Mutating a minibinder against a bacterial DNA glycosylase

The target is a bacterial G/U mismatch-specific DNA glycosylase.

Target sequence: MQNRISSFPPIIDDHSRILILGSIPGIKSLEKQEYYAHPQNKFWKIIFELFGEELTMDYTEKINMLKKKQIALWDVIDSCERKGSLDSEIRNEEANQIIELLEKYPNVKTIFCNGGKSYKNLQKIIGNNFKTPFYLLPSTSPLHTISFERKFESWKLILNYL

Starting binder sequence: SLEEILSEKMEKMENEKEFAELISSLLELGEEEEAIYVAKNVPYSKLLLFFKVTKGLAKGKIKFEGKEMTPEQQKVVRKAAEIAVKRILDAMN

Predicted starting complex, target first:
Amino acid sequence: MQNRISSFPPIIDDHSRILILGSIPGIKSLEKQEYYAHPQNKFWKIIFELFGEELTMDYTEKINMLKKKQIALWDVIDSCERKGSLDSEIRNEEANQIIELLEKYPNVKTIFCNGGKSYKNLQKIIGNNFKTPFYLLPSTSPLHTISFERKFESWKLILNYL
Amino acid sequence: SLEEILSEKMEKMENEKEFAELISSLLELGEEEEAIYVAKNVPYSKLLLFFKVTKGLAKGKIKFEGKEMTPEQQKVVRKAAEIAVKRILDAMN
């Protein structure tokens, strides 16, 4: 029996100016029901360091900080089937309704894709007339093994759009 | 220590042949715990390659020097591959 997993609801409000898109939650994130929960994922360290803030272990405070800085979060994939065995595959991906979200939250002017899978899947969803700029950023996952400093330097780009 | 030696070897490994050789040698020597140690400790930079190799060995798609693994050796390499894929899935987003 294949396990179907679902991504989290977006973190977004009427003041959000940028949208950061991941691909789909990993096992640790699903277990905790938190975005980017793996201890070696650098997402939260990068975000807090971009604003010179002390990183907290409190997820509610992390979310409040994103909202204060006008940063929305979501994933490109709404749901998929994922096997947790030797034959592990991701199948039958259903995309989130990104275009509809942007229509509902028109102050979001720019998208940043956390990693190549997010970027490629977003490209599949949007049509030729899509007007929102979107940019690829290096994945914050430990599976993307470039240094923290190189990830951080690339992620500074988001500051130009806030 | 053996763990330090294995860790140093893994840092220097860059291709499928090297990992297949390491795993096959450990299993031929009866070093099953060491093969599991490698799965638990291979650096993230090598983890995808390690998974590809151990999966291939477990399914008989990769053979070292034309040799097939015994059923007992296949069980160990399957366990190693399962550890690797769990680490990959844990590390996503």

Every structure here is a prediction, and every statement about binding is inferred from those structures rather than measured.

Round 1 compares Ile88→Met, in the binder's C-terminal helix, with the starting design, which serves as the first template. Predicted binding is worse. Ile88 only grazes target Leu143, and with methionine the complex cannot be modelled reliably. A flexible, unbranched chain may fill this spot less well.

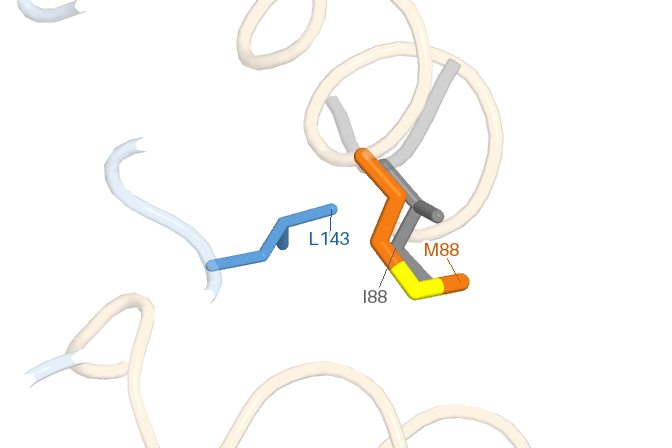
Ile88→Met overlaid on the template's pose near target Leu143, with the old side chain gray, the new one orange and target residues blue. Throughout, dashed lines are the polar contacts of just the one model drawn; the text goes by what most predictions agree on, which may be fewer bonds.

In round 2, Val85→Ile behaves in the model as a binder equivalent to the template. In the same helix, valine brushes target Ser85 and Ser88, whereas isoleucine packs against them. However, binder Met92 loses its backbone hydrogen bond to target Gly26, which may cancel the gain. Valine stays.

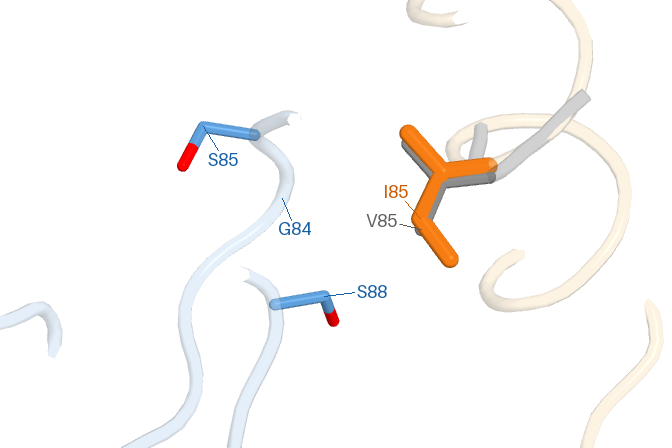
Val85→Ile beside target Gly84, Ser85 and Ser88.

The Asp90→Gln mutant of round 3 looks like a step backward in predicted binding. Binder Asp90 lightly touches target Ile27, Lys28 and His38, and the mutant has no dependable pose. Losing a negative charge near Lys28 may matter, although the template shows no salt bridge there.

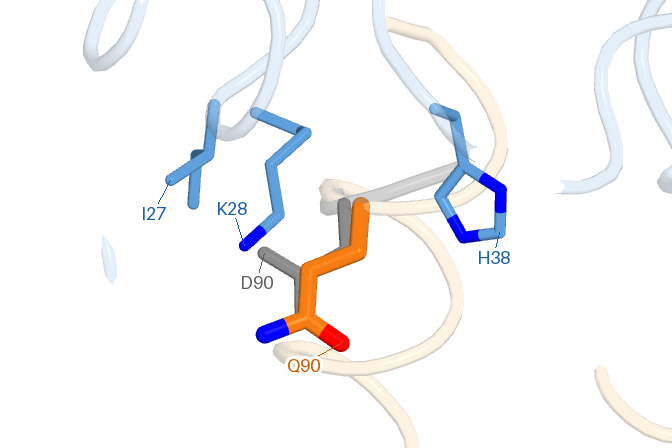
Asp90→Gln overlaid on the template's pose near target Ile27, Lys28 and His38.

Round 4 tries Asp90→Tyr, which reduces predicted binding and again leaves the pose uncertain. Both replacements are larger than aspartate and uncharged, so either size or charge could be responsible. Asp90 is retained.

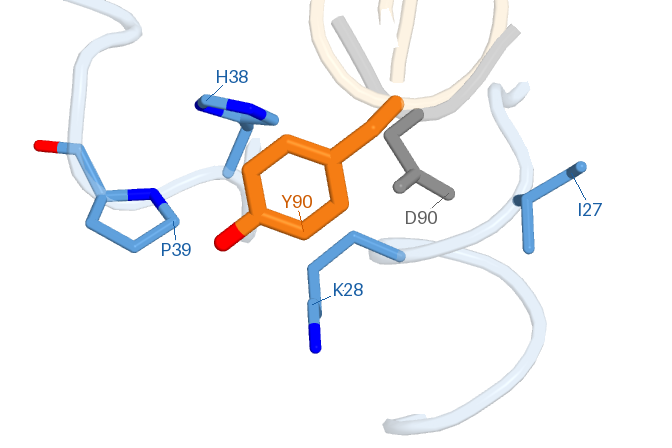
Asp90→Tyr overlaid on the template's pose near target Ile27, Lys28, His38 and Pro39.

Round 5 combines Leu47→Phe + Ala81→Ser + Glu82→Gln, and computed binding is judged worse. In the template, binder Leu47 skims target Leu143, while binder Ala81 grazes target Leu86 and Glu82 packs against it. All three thus border hydrophobic side chains, but no trustworthy pose emerges and no single mutation can be blamed.

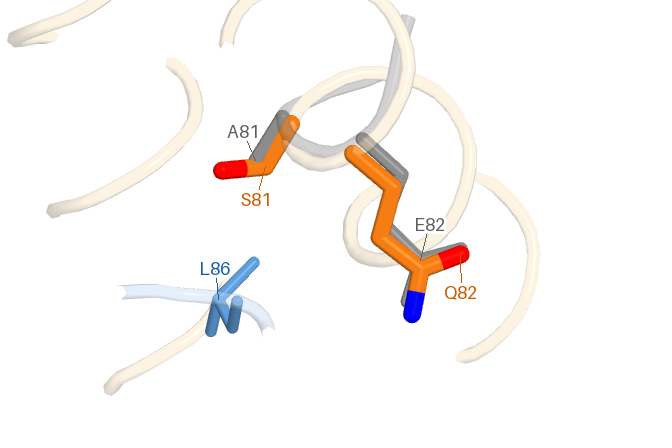
Ala81→Ser and Glu82→Gln beside target Leu86.

In round 6, Met92→Glu behaves as the template's equal in predicted binding. In the binder's C-terminal tail, glutamate forms a salt bridge with target Arg82. The backbone hydrogen bond to target Gly26 disappears, as does the packing of binder Leu89 on Arg82. The trade appears even, and methionine stays.

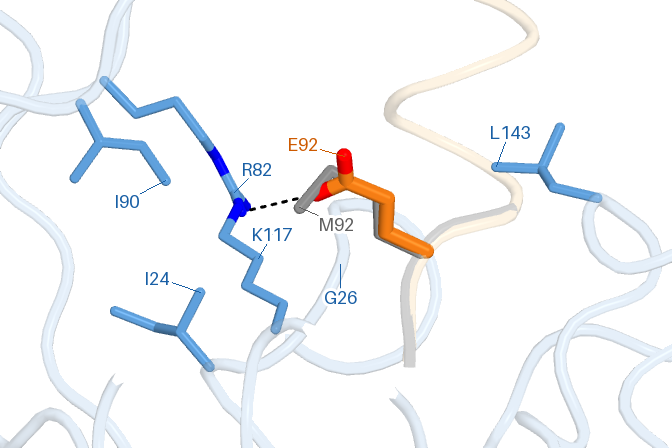
Met92→Glu among target Ile24, Gly26, Arg82, Ile90, Lys117 and Leu143.

The Lys86→Arg mutant of round 7 looks like an improvement in the prediction. Binder Lys86 has no persistent partner, but arginine packs against target Ile27 and forms a salt bridge with Glu31. Its longer reach and broad guanidinium group probably allow both at once. Meanwhile, binder Tyr44 exchanges a hydrogen bond to target Gln40 for packing on His38. This variant becomes the template.

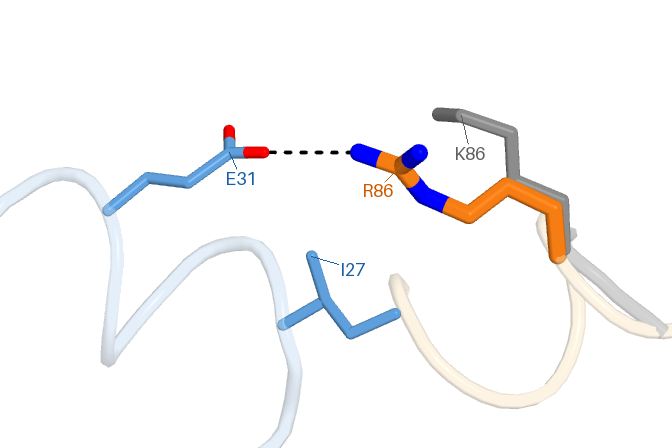
Lys86→Arg beside target Ile27 and Glu31.

Round 8 introduces Phe51→Tyr + Glu82→His + Asp90→Tyr, which sharply reduces predicted binding. Binder Phe51, in the fourth helix, and Glu82 both touch target Leu86 lightly in the template, and the variant cannot be placed with confidence. Asp90→Tyr, already unfavorable alone, is a plausible contributor, but the other mutations are not tested separately.

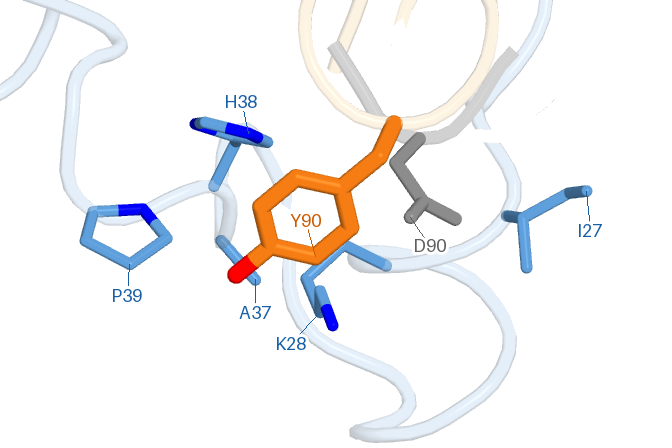
Asp90→Tyr overlaid on the template's pose near target Ile27, Lys28, Ala37, His38 and Pro39.

Round 9 sets Ser45→Glu + Val85→Asn + Ala91→Asp against the template. Computed binding is far worse, with no reliable pose. Binder Ser45 normally rests on target Thr145, and Val85 skims target Gly84, Ser85 and Ser88. Binder Ala91 packs against target Pro142 and Leu143 while its backbone hydrogen-bonds to Ser141. A charge pressed against that nonpolar patch could be costly, though this combination cannot establish it.

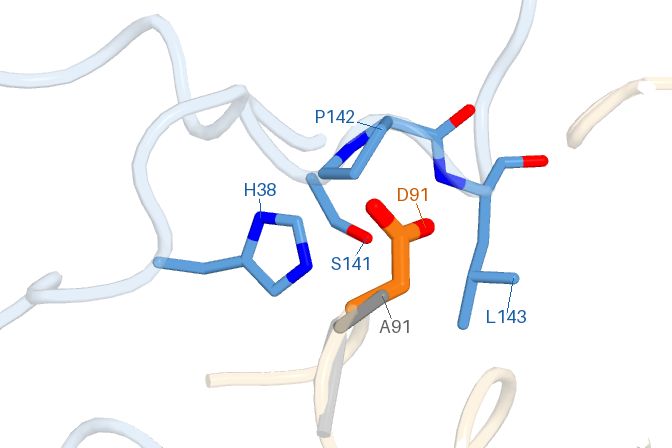
Ala91→Asp overlaid on the template's pose near target His38, Ser141, Pro142 and Leu143.

In round 10, Ser45→Asp behaves in the model much like the template. Either side chain packs on target Thr145 from this binder loop, and neighboring Tyr44 regains its hydrogen bond to target Gln40 while leaving His38. A short acidic residue seems tolerated here, but is not adopted.

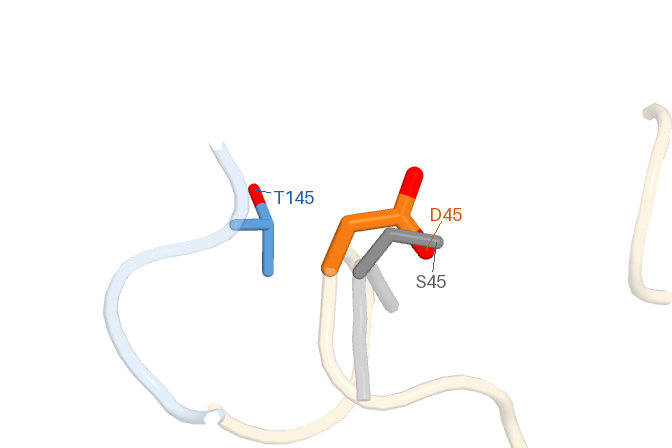
Ser45→Asp beside target Thr145.

Round 11's Ala81→Asn mutant looks like a setback for predicted binding. Binder Ala81 just reaches target Leu86, and asparagine yields no convincing pose. A polar group may be poorly suited to lying beside that leucine, which would also fit the serine in round 5.

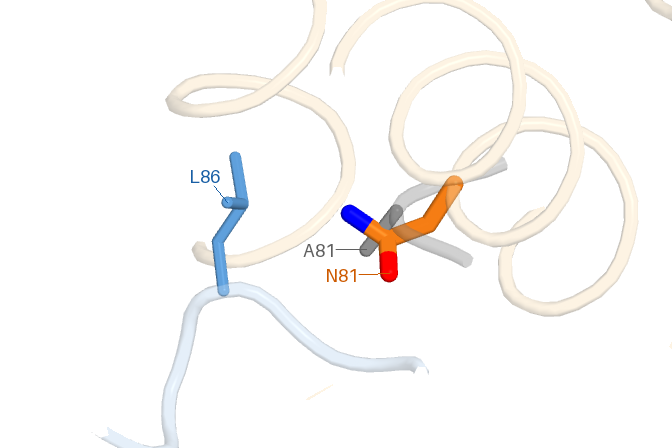
Ala81→Asn beside target Leu86.

In round 12, Asn93→Thr lowers predicted binding. Asn93, the binder's terminal residue, packs on target Tyr36, hydrogen-bonds to Asn41 and reaches Ser29 through its backbone. The mutant's placement is uncertain, but threonine is shorter and lacks the amide, so it probably cannot reproduce this polar fit.

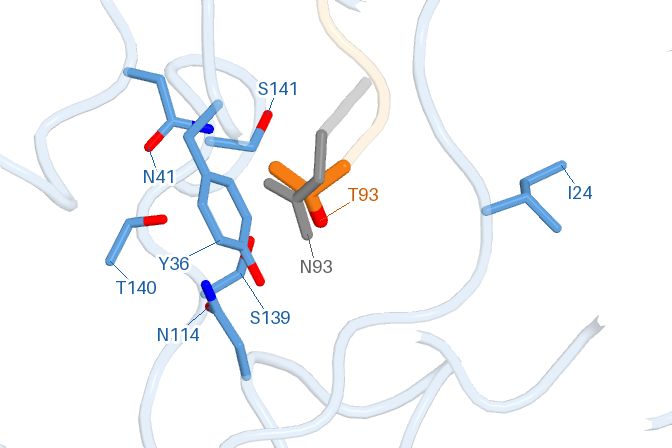
Asn93→Thr among target Ile24, Tyr36, Asn41, Asn114, Ser139, Thr140 and Ser141.

Round 13 evaluates Ile88→Leu, and modelled binding is judged far worse, with no credible pose. The faint contact between binder Ile88 and target Leu143 does not explain so large an effect. Since methionine and leucine are both hydrophobic and both fare poorly, isoleucine's β-branched shape may be what counts.

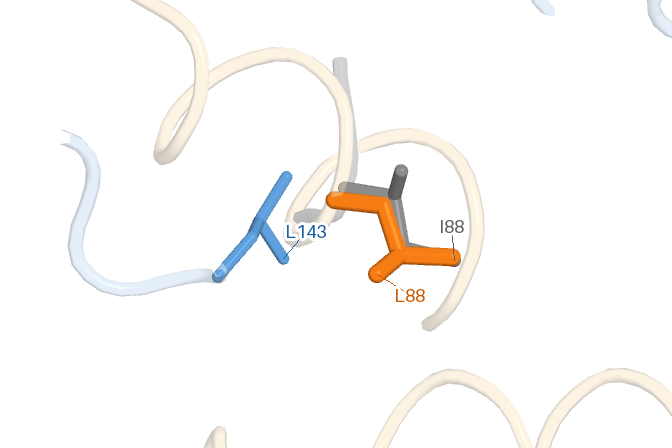
Ile88→Leu overlaid on the template's pose near target Leu143.

In round 14, Val85→Asp behaves as a greatly improved binder in the prediction. Where valine only skims the target loop containing Gly84, Ser85 and Ser88, aspartate hydrogen-bonds to both the backbone and the side chain of target Ser85. Binder Ile88 and Leu89 now also pack against that serine. This loop apparently rewards a hydrogen-bond acceptor more than the added bulk of round 2, although the asparagine of round 9 came with other mutations and cannot be judged.

There are costs. Asp85 lies near the like charge of target Glu89, binder Lys59 loses its salt bridge to target Asp87, and binder Asn93 loses its backbone bond to target Ser29. However, binder Lys55 gains a salt bridge to Glu89, perhaps easing the repulsion. The variant becomes the template.

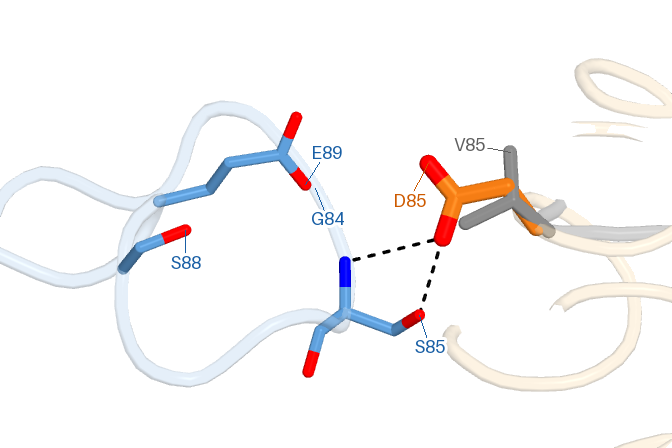
Val85→Asp beside target Gly84, Ser85, Ser88 and Glu89.

Round 15's Leu48→Tyr + Leu49→Lys + Phe51→Val mutant, altered in the fourth helix, looks like a gain in predicted binding. Binder Leu48 has no lasting target contact, but the larger tyrosine packs on target Ser85. Valine preserves the packing that Phe51 now makes on target Leu86, and neither residue at position 49 steadily touches the target.

Elsewhere, binder Lys55 packs on target Glu89, binder Asp85 packs on target Gly84, and binder Tyr44 switches its hydrogen bond from target His38 to Gln40. A closer fit around the Ser85 loop may explain the gain, but no mutation can be credited alone. All three enter the template.

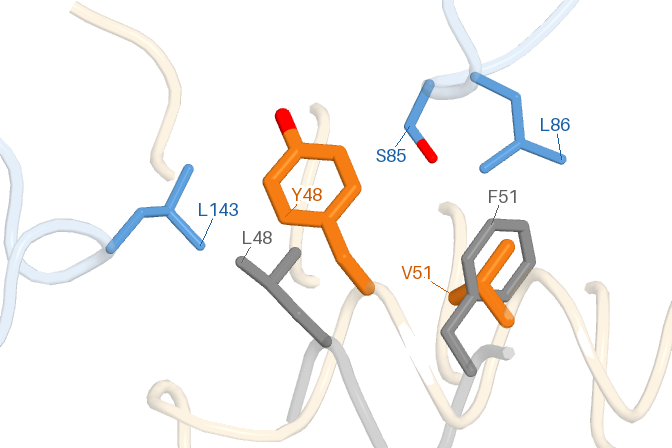
Phe51→Val and Leu48→Tyr near target Ser85, Leu86 and Leu143.

Round 16 revisits Met92→Glu, which on this template reduces predicted binding. Glutamate forms salt bridges with target Arg82 and Lys117 and packs on Leu143. Binder Asp85 also gains packing on target Ser85, and binder Asn93 recovers its backbone bond to target Ser29. Yet position 92 gives up both its backbone bond to target Gly26 and its packing on Ser85. Methionine lacked that packing in round 6, so it may now simply have more to lose.

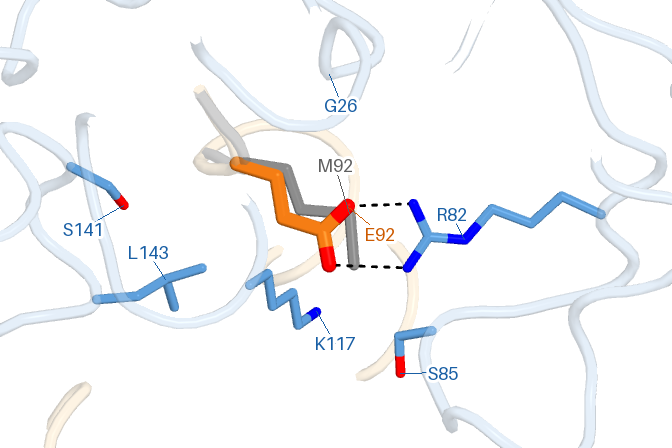
Met92→Glu among target Gly26, Arg82, Ser85, Lys117, Ser141 and Leu143.

The best design is therefore that of round 15, carrying Leu48→Tyr + Leu49→Lys + Phe51→Val + Val85→Asp + Lys86→Arg. It is predicted to bind far better than the starting design, and its interface is modelled with confidence.

Final binder sequence: SLEEILSEKMEKMENEKEFAELISSLLELGEEEEAIYVAKNVPYSKLYKFVKVTKGLAKGKIKFEGKEMTPEQQKVVRKAAEIADRRILDAMN

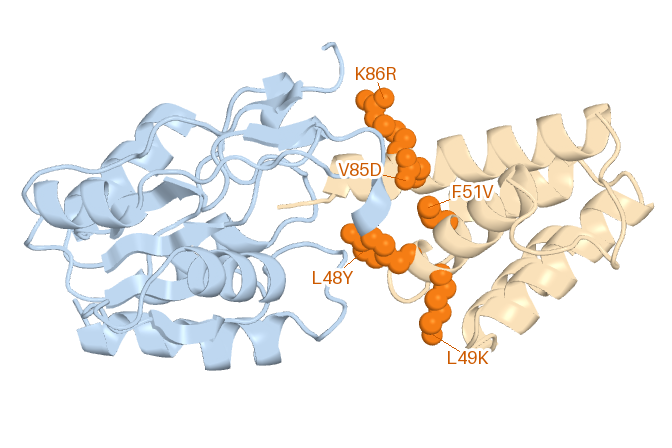
The final complex, with the target pale blue, the binder pale orange and side chains that differ from the start shown as orange spheres.

The predictions favor a binder whose C-terminal helix and tail carry most of the interface. Position 85 wants a short acceptor, aspartate, for target Ser85, and position 86 an arginine spanning target Ile27 and Glu31. Binder Ile88, Leu89 and Met92 supply nonpolar packing around target Ser85, with the latter two also making backbone bonds to target Ile27 and Gly26, respectively. A small Ala91 fits against target Pro142 and Leu143, and the polar Asn93 ends the chain in hydrogen bonds with target Asn41, Asn114, Ser139, Thr140 and Ser141. Support comes from the binder's aromatic Tyr44 at target Gln40, Pro142 and Leu143, Tyr48 at target Ser85, hydrophobic Val51 at target Leu86, and basic Lys55 opposite target Glu89.

The predictions disfavor methionine or leucine at binder position 88, larger neutral residues at 90, asparagine at 81, threonine at 93, and glutamate at 92 once methionine packs on target Ser85. Even a lightly touching residue can be hard to replace, and new salt bridges need not repay the packing and backbone bonds they displace.